Designing a minibinder against RecX

A lone isoleucine, set in a loop among many charged and polar residues, marks this site on the regulatory protein RecX from Paraglaciecola. The binder was a 93-residue miniprotein, and the target sequence may cover only one domain of RecX. All structures and binding effects described here were computed, and none was measured.

Target sequence: MAENNIKIIKHTITRLLARREHSKSELFKKLIERDFEPDECRQWIAKFCESNIQSDQRFTESLIRTRTGKGVGQRRILQELKEHDIDPDVIANMFKEAQIDWFELAKKVFIKRFSEEAGTDWKARQKQQRFMYYRGFSQEQISYALESVEK

Starting binder: QNRRTIRFTGRSGSFQVRLFESRSPSSRGSKTTLAVSLVTPSGRRTKPEPLFSESTPENAASRFEILKDIADDDPDDLVDLFLRFIKRSRRRR

In the starting model, the binder's first helix lay against target Lys10, Lys47, Phe48 and Glu50. Its second helix ran from target Thr14 and Arg15, past Leu17 and Ala18, to Arg58 and Glu61. Both helices touched the loop isoleucine, target Ile53, and a binder strand met the neighbouring Asn52. Each round mutated the best design so far and was compared with it.

Round 1. Binder leucine 81, which rested on target Leu17, Ala18 and Ile53 from the second helix, was mutated to isoleucine. The variant was predicted to bind far better and became the best design so far. Ile81 touched the same residues, but its neighbours adjusted: binder Phe82 reached target Ile53, Arg84 packed against target Glu21, and Arg88 packed against target Glu61 while losing its unfavourable proximity to target Arg58. Isoleucine is as large as leucine but branches closer to the backbone, and that shape may have seated the helix better on this hydrophobic patch.

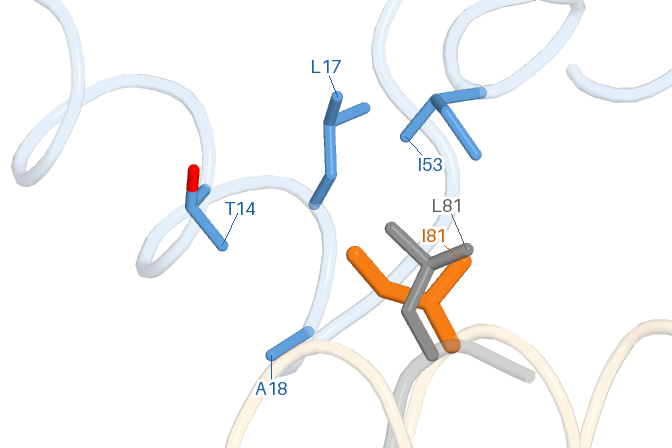
Binder leucine 81 to isoleucine beside target Thr14, Leu17, Ala18 and Ile53, with the old side chain in gray, the new one in orange and target residues in blue. Each close-up shows one of several predicted models, with close polar atoms joined by dashes; the text follows the consensus of the predictions, so the two can differ.

Round 2. Three binder mutations came together: isoleucine 66 to methionine, aspartate 69 to threonine and phenylalanine 85 to serine. Ile66 had leaned on target Lys47, Asp69 had grazed target Lys10, and Phe85 had lain against target Arg58. Predicted binding was far worse, and the variant was dropped. It could not be placed reliably on the target, so its contacts were unknown. Replacing a broad ring with a small polar group was a plausible cause, but the mutations could not be separated.

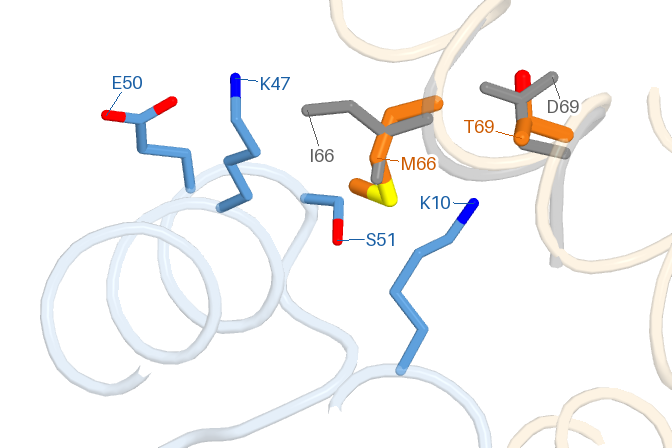
Binder isoleucine 66 to methionine and aspartate 69 to threonine, overlaid on the earlier design's pose, with target Lys10, Lys47, Glu50 and Ser51.

Round 3. On the binder strand, phenylalanine 52, which touched target Ser51, was changed to valine. The variant was predicted to bind about as well as before, and phenylalanine stayed. Valine still reached target Ser51, suggesting that this contact did not need a large ring.

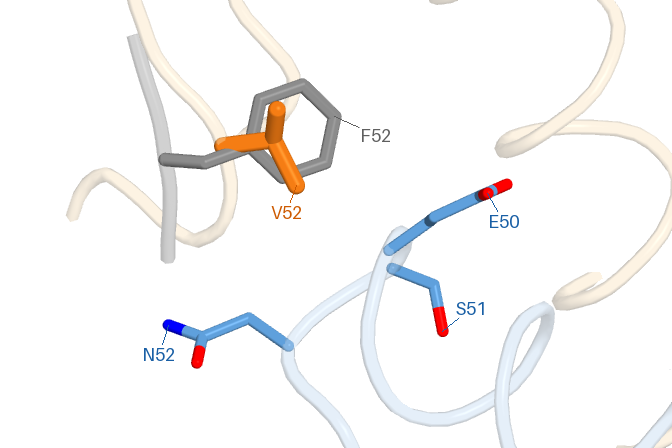
Binder phenylalanine 52 to valine, with target Glu50, Ser51 and Asn52.

Round 4. Binder arginine 84 was mutated to lysine. The arginine had hydrogen-bonded to the backbone of target Leu17 and Ala18, packed against Arg20 and Glu21, and formed a salt bridge with Glu21. The lysine variant was predicted to bind worse and was set aside. Of those interactions, only the bond to target Ala18 survived. Positive charge alone was apparently not enough: arginine's flat guanidinium group can donate hydrogen bonds in several directions, which probably let it serve the backbone and the glutamate together.

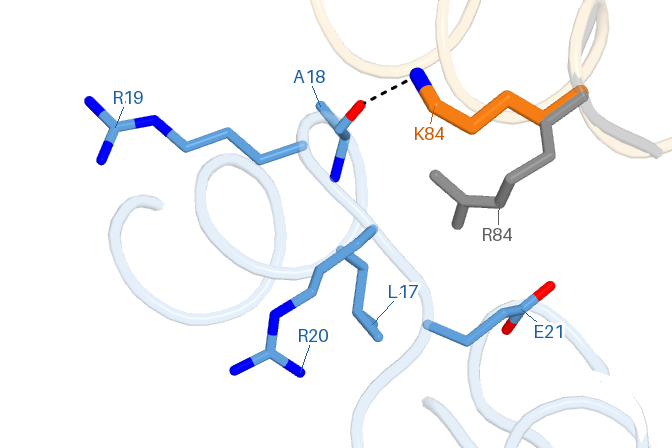
Binder arginine 84 to lysine, with target Leu17, Ala18, Arg19, Arg20 and Glu21.

Round 5. The binder's second helix received isoleucine 81 to valine, arginine 84 to methionine and phenylalanine 85 to leucine. These positions had held, respectively, the patch around target Ile53, the stretch from target Leu17 to Glu21, and target Arg58. The combination was predicted to bind worse and was not kept. Val81 and Leu85 retained their partners, but Met84 merely rested on target Arg20. Losing the arginine's polar interactions was a likely contributor, as in round 4, although the smaller side chains at 81 and 85 may also have mattered.

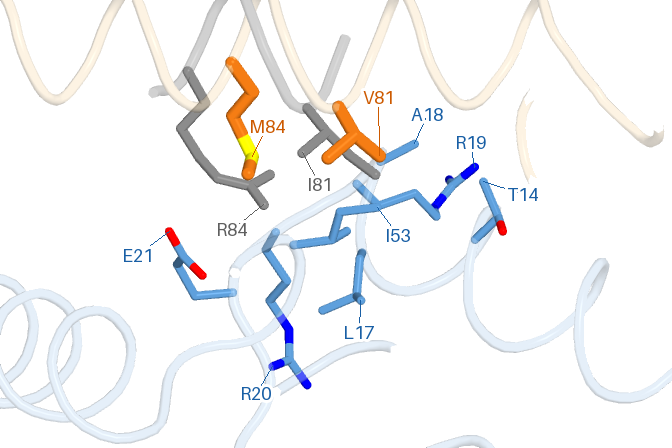
Binder arginine 84 to methionine and isoleucine 81 to valine, with target Thr14, Leu17, Ala18, Arg19, Arg20, Glu21 and Ile53.

Round 6. Binder phenylalanine 85, which lay against target Arg58, was mutated to lysine. This design was predicted to bind far worse, so the phenylalanine remained. Lys85 put a positive charge beside the target arginine, and elsewhere binder Leu51 lost its backbone hydrogen bond to target Asn52. An aromatic face can lie favourably against an arginine, so the mutation probably traded useful packing for repulsion.

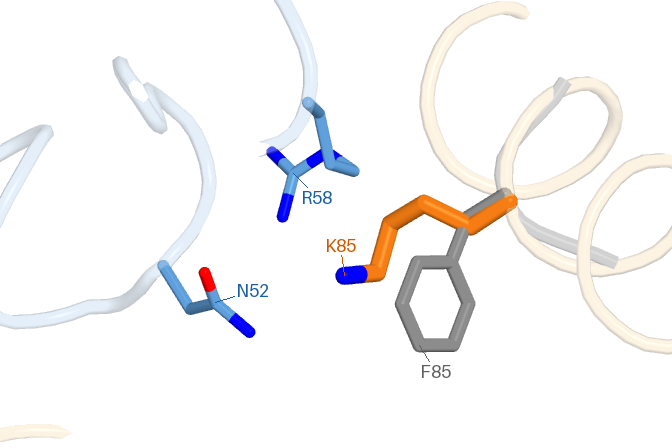
Binder phenylalanine 85 to lysine, with target Asn52 and Arg58.

Round 7. Leucine 51 of the binder strand was changed to methionine. It had both packed against target Asn52 and made a backbone hydrogen bond to it. The prediction was for worse binding, and the mutation was discarded. Met51 kept the hydrogen bond but not the packing in this model, and binder Phe82 slipped off target Ile53. The more flexible, unbranched methionine may have supported this edge of the interface less firmly.

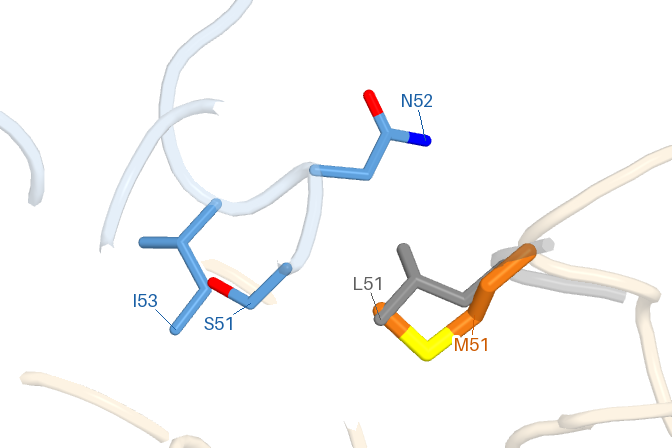
Binder leucine 51 to methionine, with target Ser51, Asn52 and Ile53.

Round 8. Binder aspartate 77 was mutated to glutamate. From the second helix, it had touched target Thr14, Arg15 and Ala18 and formed a salt bridge with Arg15. The variant was predicted to bind worse, leaving the best design so far unchanged. Glu77 packed against the same residues without the salt bridge. Its extra methylene may have placed the carboxylate awkwardly, which would make this a matter of fit more than of charge.

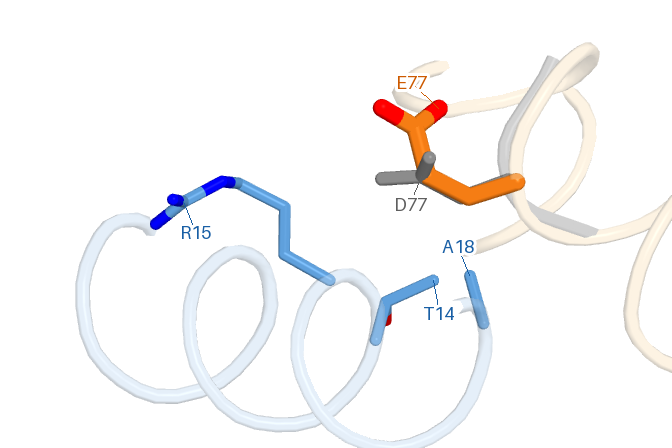
Binder aspartate 77 to glutamate, with target Thr14, Arg15 and Ala18.

Round 9. The binder mutations were leucine 51 to threonine, aspartate 74 to glutamate and phenylalanine 82 to isoleucine. Leu51 had held target Asn52, Phe82 had touched target Ile53, and Asp74, in the loop between the helices, had hydrogen-bonded to target His11 and packed against His11 and Thr14. Together the mutations gave worse predicted binding and were not adopted. Thr51 only brushed target Asn52, Ile82 had no stable partner, and Glu74 kept target His11 but lost Thr14. Binder Ile70 also left target Phe48, and Ile81 left target Leu17. Packing seemed to have loosened in several places, with no single mutation clearly responsible.

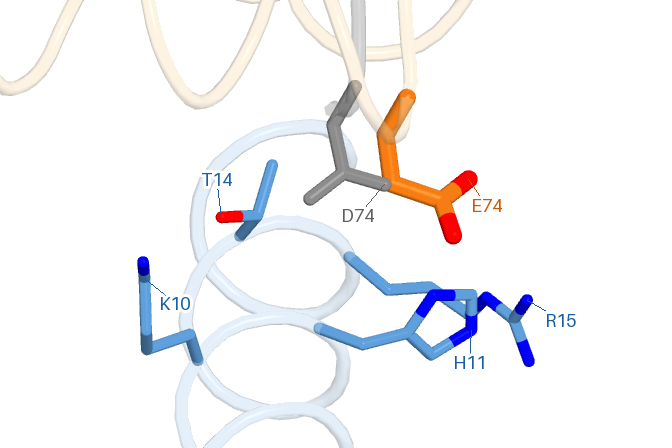
Binder aspartate 74 to glutamate, with target Lys10, His11, Thr14 and Arg15.

Round 10. Binder isoleucine 66 went to leucine, aspartate 74 to histidine and arginine 88 to tyrosine. Ile66 had touched target Lys47, and Asp74 had met target His11 and Thr14. Arg88 had packed against target Arg58 and Glu61, forming a salt bridge with the latter. This variant was predicted to bind better and became the best design so far, carrying all three mutations forward. Leu66 added packing on target Phe48, and His74 kept the hydrogen bond and packing with target His11. Tyr88 lay against target Arg58 and Glu61 and hydrogen-bonded to Gln57, while binder Arg91 now supplied the salt bridge to target Glu61. Added hydrophobic contact and a neutral ring beside the target arginine could both have helped, but neither was tested alone.

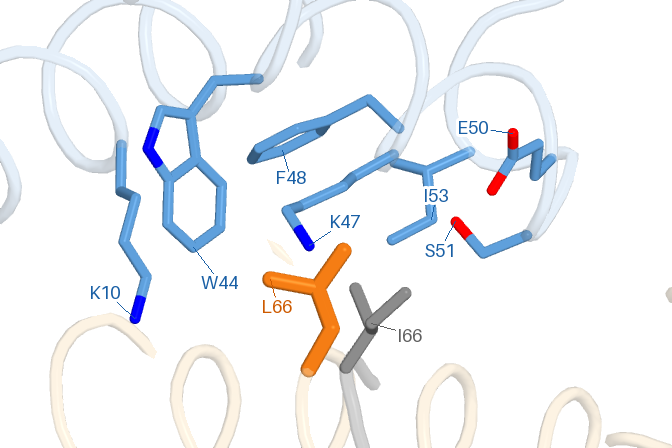
Binder isoleucine 66 to leucine, with target Lys10, Trp44, Lys47, Phe48, Glu50, Ser51 and Ile53.

Round 11. Binder phenylalanine 85, still lying against target Arg58, was mutated to histidine. The variant was predicted to bind worse and was set aside. His85 hydrogen-bonded to the arginine instead of packing against it, and binder Leu51 lost its packing on target Asn52. As with lysine, a more polar side chain apparently could not replace the broad nonpolar face, even when it gained a hydrogen bond.

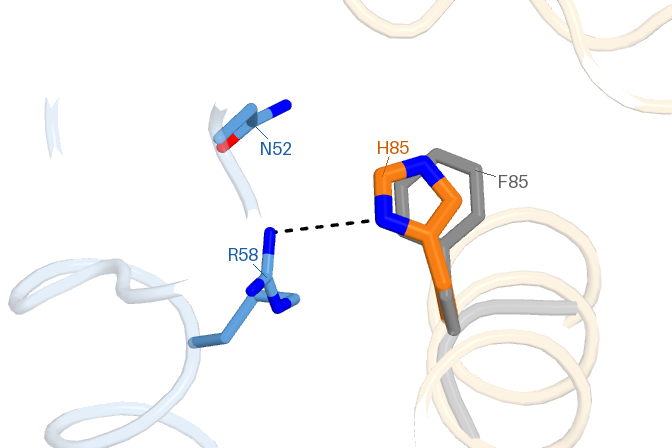
Binder phenylalanine 85 to histidine, with target Asn52 and Arg58.

Round 12. Binder glutamate 54, a strand residue with no lasting target contact, was changed to alanine. Predicted binding was essentially unchanged, and glutamate was retained. Ala54 had no stable contact either, as expected for a position outside the interface. Binder Phe52 lost its contact with target Ser51 at no evident cost.

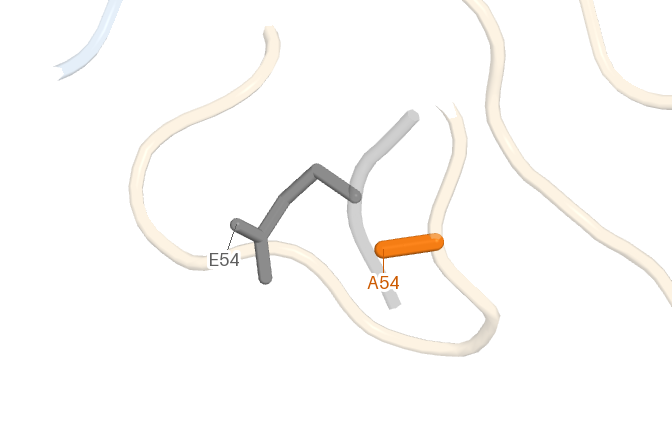
Binder glutamate 54 to alanine, with no target residue near enough to be drawn.

Round 13. The binder's second helix took aspartate 77 to tryptophan, aspartate 80 to isoleucine and tyrosine 88 to glutamine. Asp77 had packed against target Thr14, Arg15 and Ala18, by now without a salt bridge, and Asp80 had grazed Ala18. Tyr88 had engaged target Gln57, Arg58 and Glu61. The design was predicted to bind worse and was dropped. Trp77 additionally reached target His11, and Ile80 packed on target Ala18. Gln88 touched target Arg58 and hydrogen-bonded to its backbone but lost Gln57 and Glu61. Either the loss of the tyrosine outweighed the added packing or the bulky newcomers fitted poorly; this round could not distinguish the two.

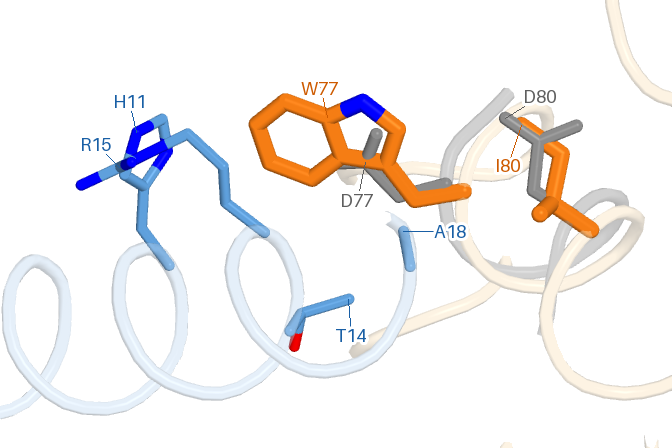
Binder aspartate 77 to tryptophan and aspartate 80 to isoleucine, with target His11, Thr14, Arg15 and Ala18.

Round 14. Binder arginine 63 was mutated to leucine, histidine 74 to threonine and aspartate 77 to leucine. Arg63 had packed against target Glu50 and Ser51 and hydrogen-bonded to the Glu50 backbone. His74 had bonded to target His11, and Asp77 had touched target Thr14, Arg15 and Ala18. The variant was predicted to bind about equally well and was not carried forward. Both leucines preserved the packing, but the hydrogen bonds from 63 and 74 disappeared, while binder Ser62 gained one to target Lys47. Unless gains and losses cancelled, neither those bonds nor a negative charge at 77 was essential.

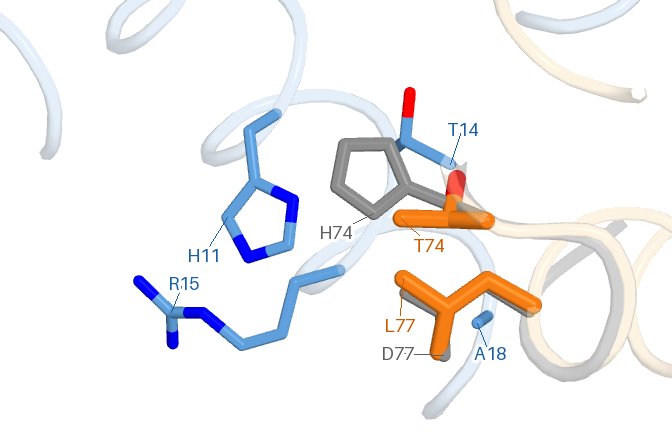
Binder aspartate 77 to leucine and histidine 74 to threonine, with target His11, Thr14, Arg15 and Ala18.

Round 15. Binder leucine 51 to methionine was combined with arginine 63 to leucine and isoleucine 70 to leucine. The original residues had met target Asn52, target Glu50 and Ser51, and target Phe48, respectively. Worse binding was predicted, and the mutations were discarded. All three positions kept their packing partners, with only the hydrogen bond from 63 lost, so the contacts explained little. Met51 was a reasonable suspect, having been unfavourable alone in round 7, but Leu70 was never tested separately.

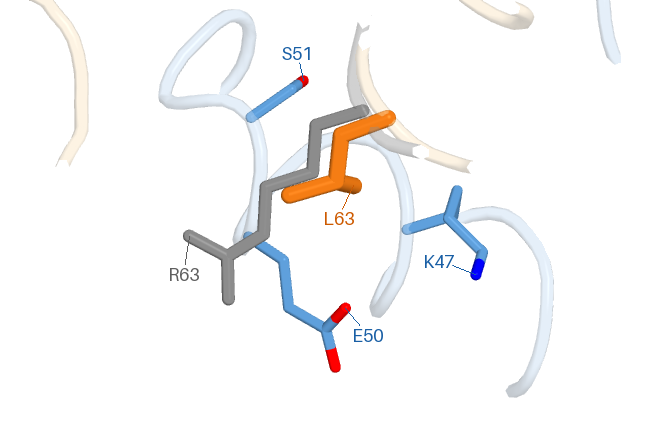
Binder arginine 63 to leucine, with target Lys47, Glu50 and Ser51.

Round 16. Binder phenylalanine 52, which touched target Ser51, was again mutated to valine, this time in the design from round 10. Predicted binding stayed about level, and phenylalanine was kept. Valine preserved the contact, as in round 3, again suggesting that the ring contributed little.

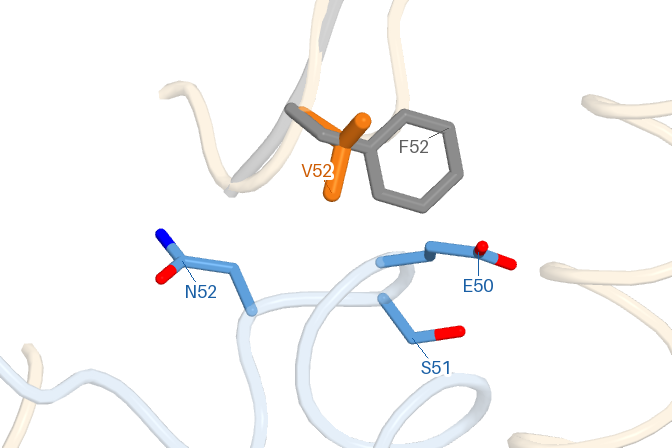
Binder phenylalanine 52 to valine, with target Glu50, Ser51 and Asn52.

The best design overall came from round 10. It carried leucine 81 to isoleucine, isoleucine 66 to leucine, aspartate 74 to histidine and arginine 88 to tyrosine. It was predicted to bind far better than the starting design, and its interface was modelled with confidence.

Final binder: QNRRTIRFTGRSGSFQVRLFESRSPSSRGSKTTLAVSLVTPSGRRTKPEPLFSESTPENAASRFELLKDIADDHPDDLVDIFLRFIKYSRRRR

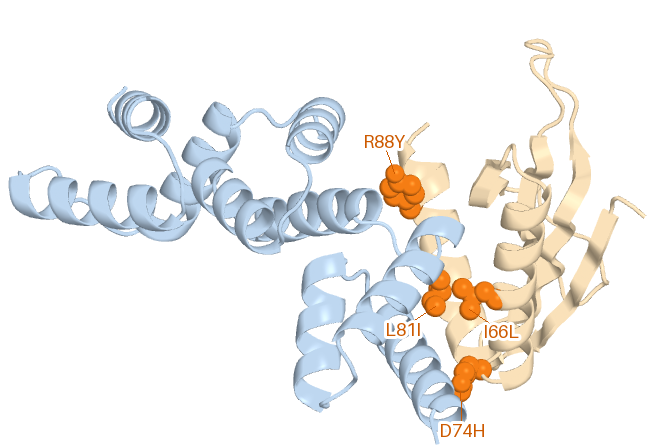
The whole final complex, with the target in pale blue, the binder in pale orange and the side chains that differ from the start as orange spheres.

The predictions favoured a binder anchored by its second helix: isoleucine at 81 on target Leu17, Ala18 and Ile53, arginine at 84 linking the target backbone to Glu21, and phenylalanine at 85 against target Arg58. On the strand, they favoured leucine at 51 beside target Asn52. Leucine at 66 on target Phe48, histidine at 74 on target His11 and tyrosine at 88 by target Gln57, Arg58 and Glu61 were favoured as a set, with no individual credit established. Binder positions 52 and 54 tolerated smaller side chains.

The predictions argued against lysine or histidine at binder position 85, with the positive charge beside target Arg58 especially costly. They also disfavoured lysine at 84, glutamate at 77 and methionine at 51. Since each of those last three kept the charge or hydrophobicity of the residue it replaced, this site appeared to want the particular shape and reach of a side chain as well as its general chemistry.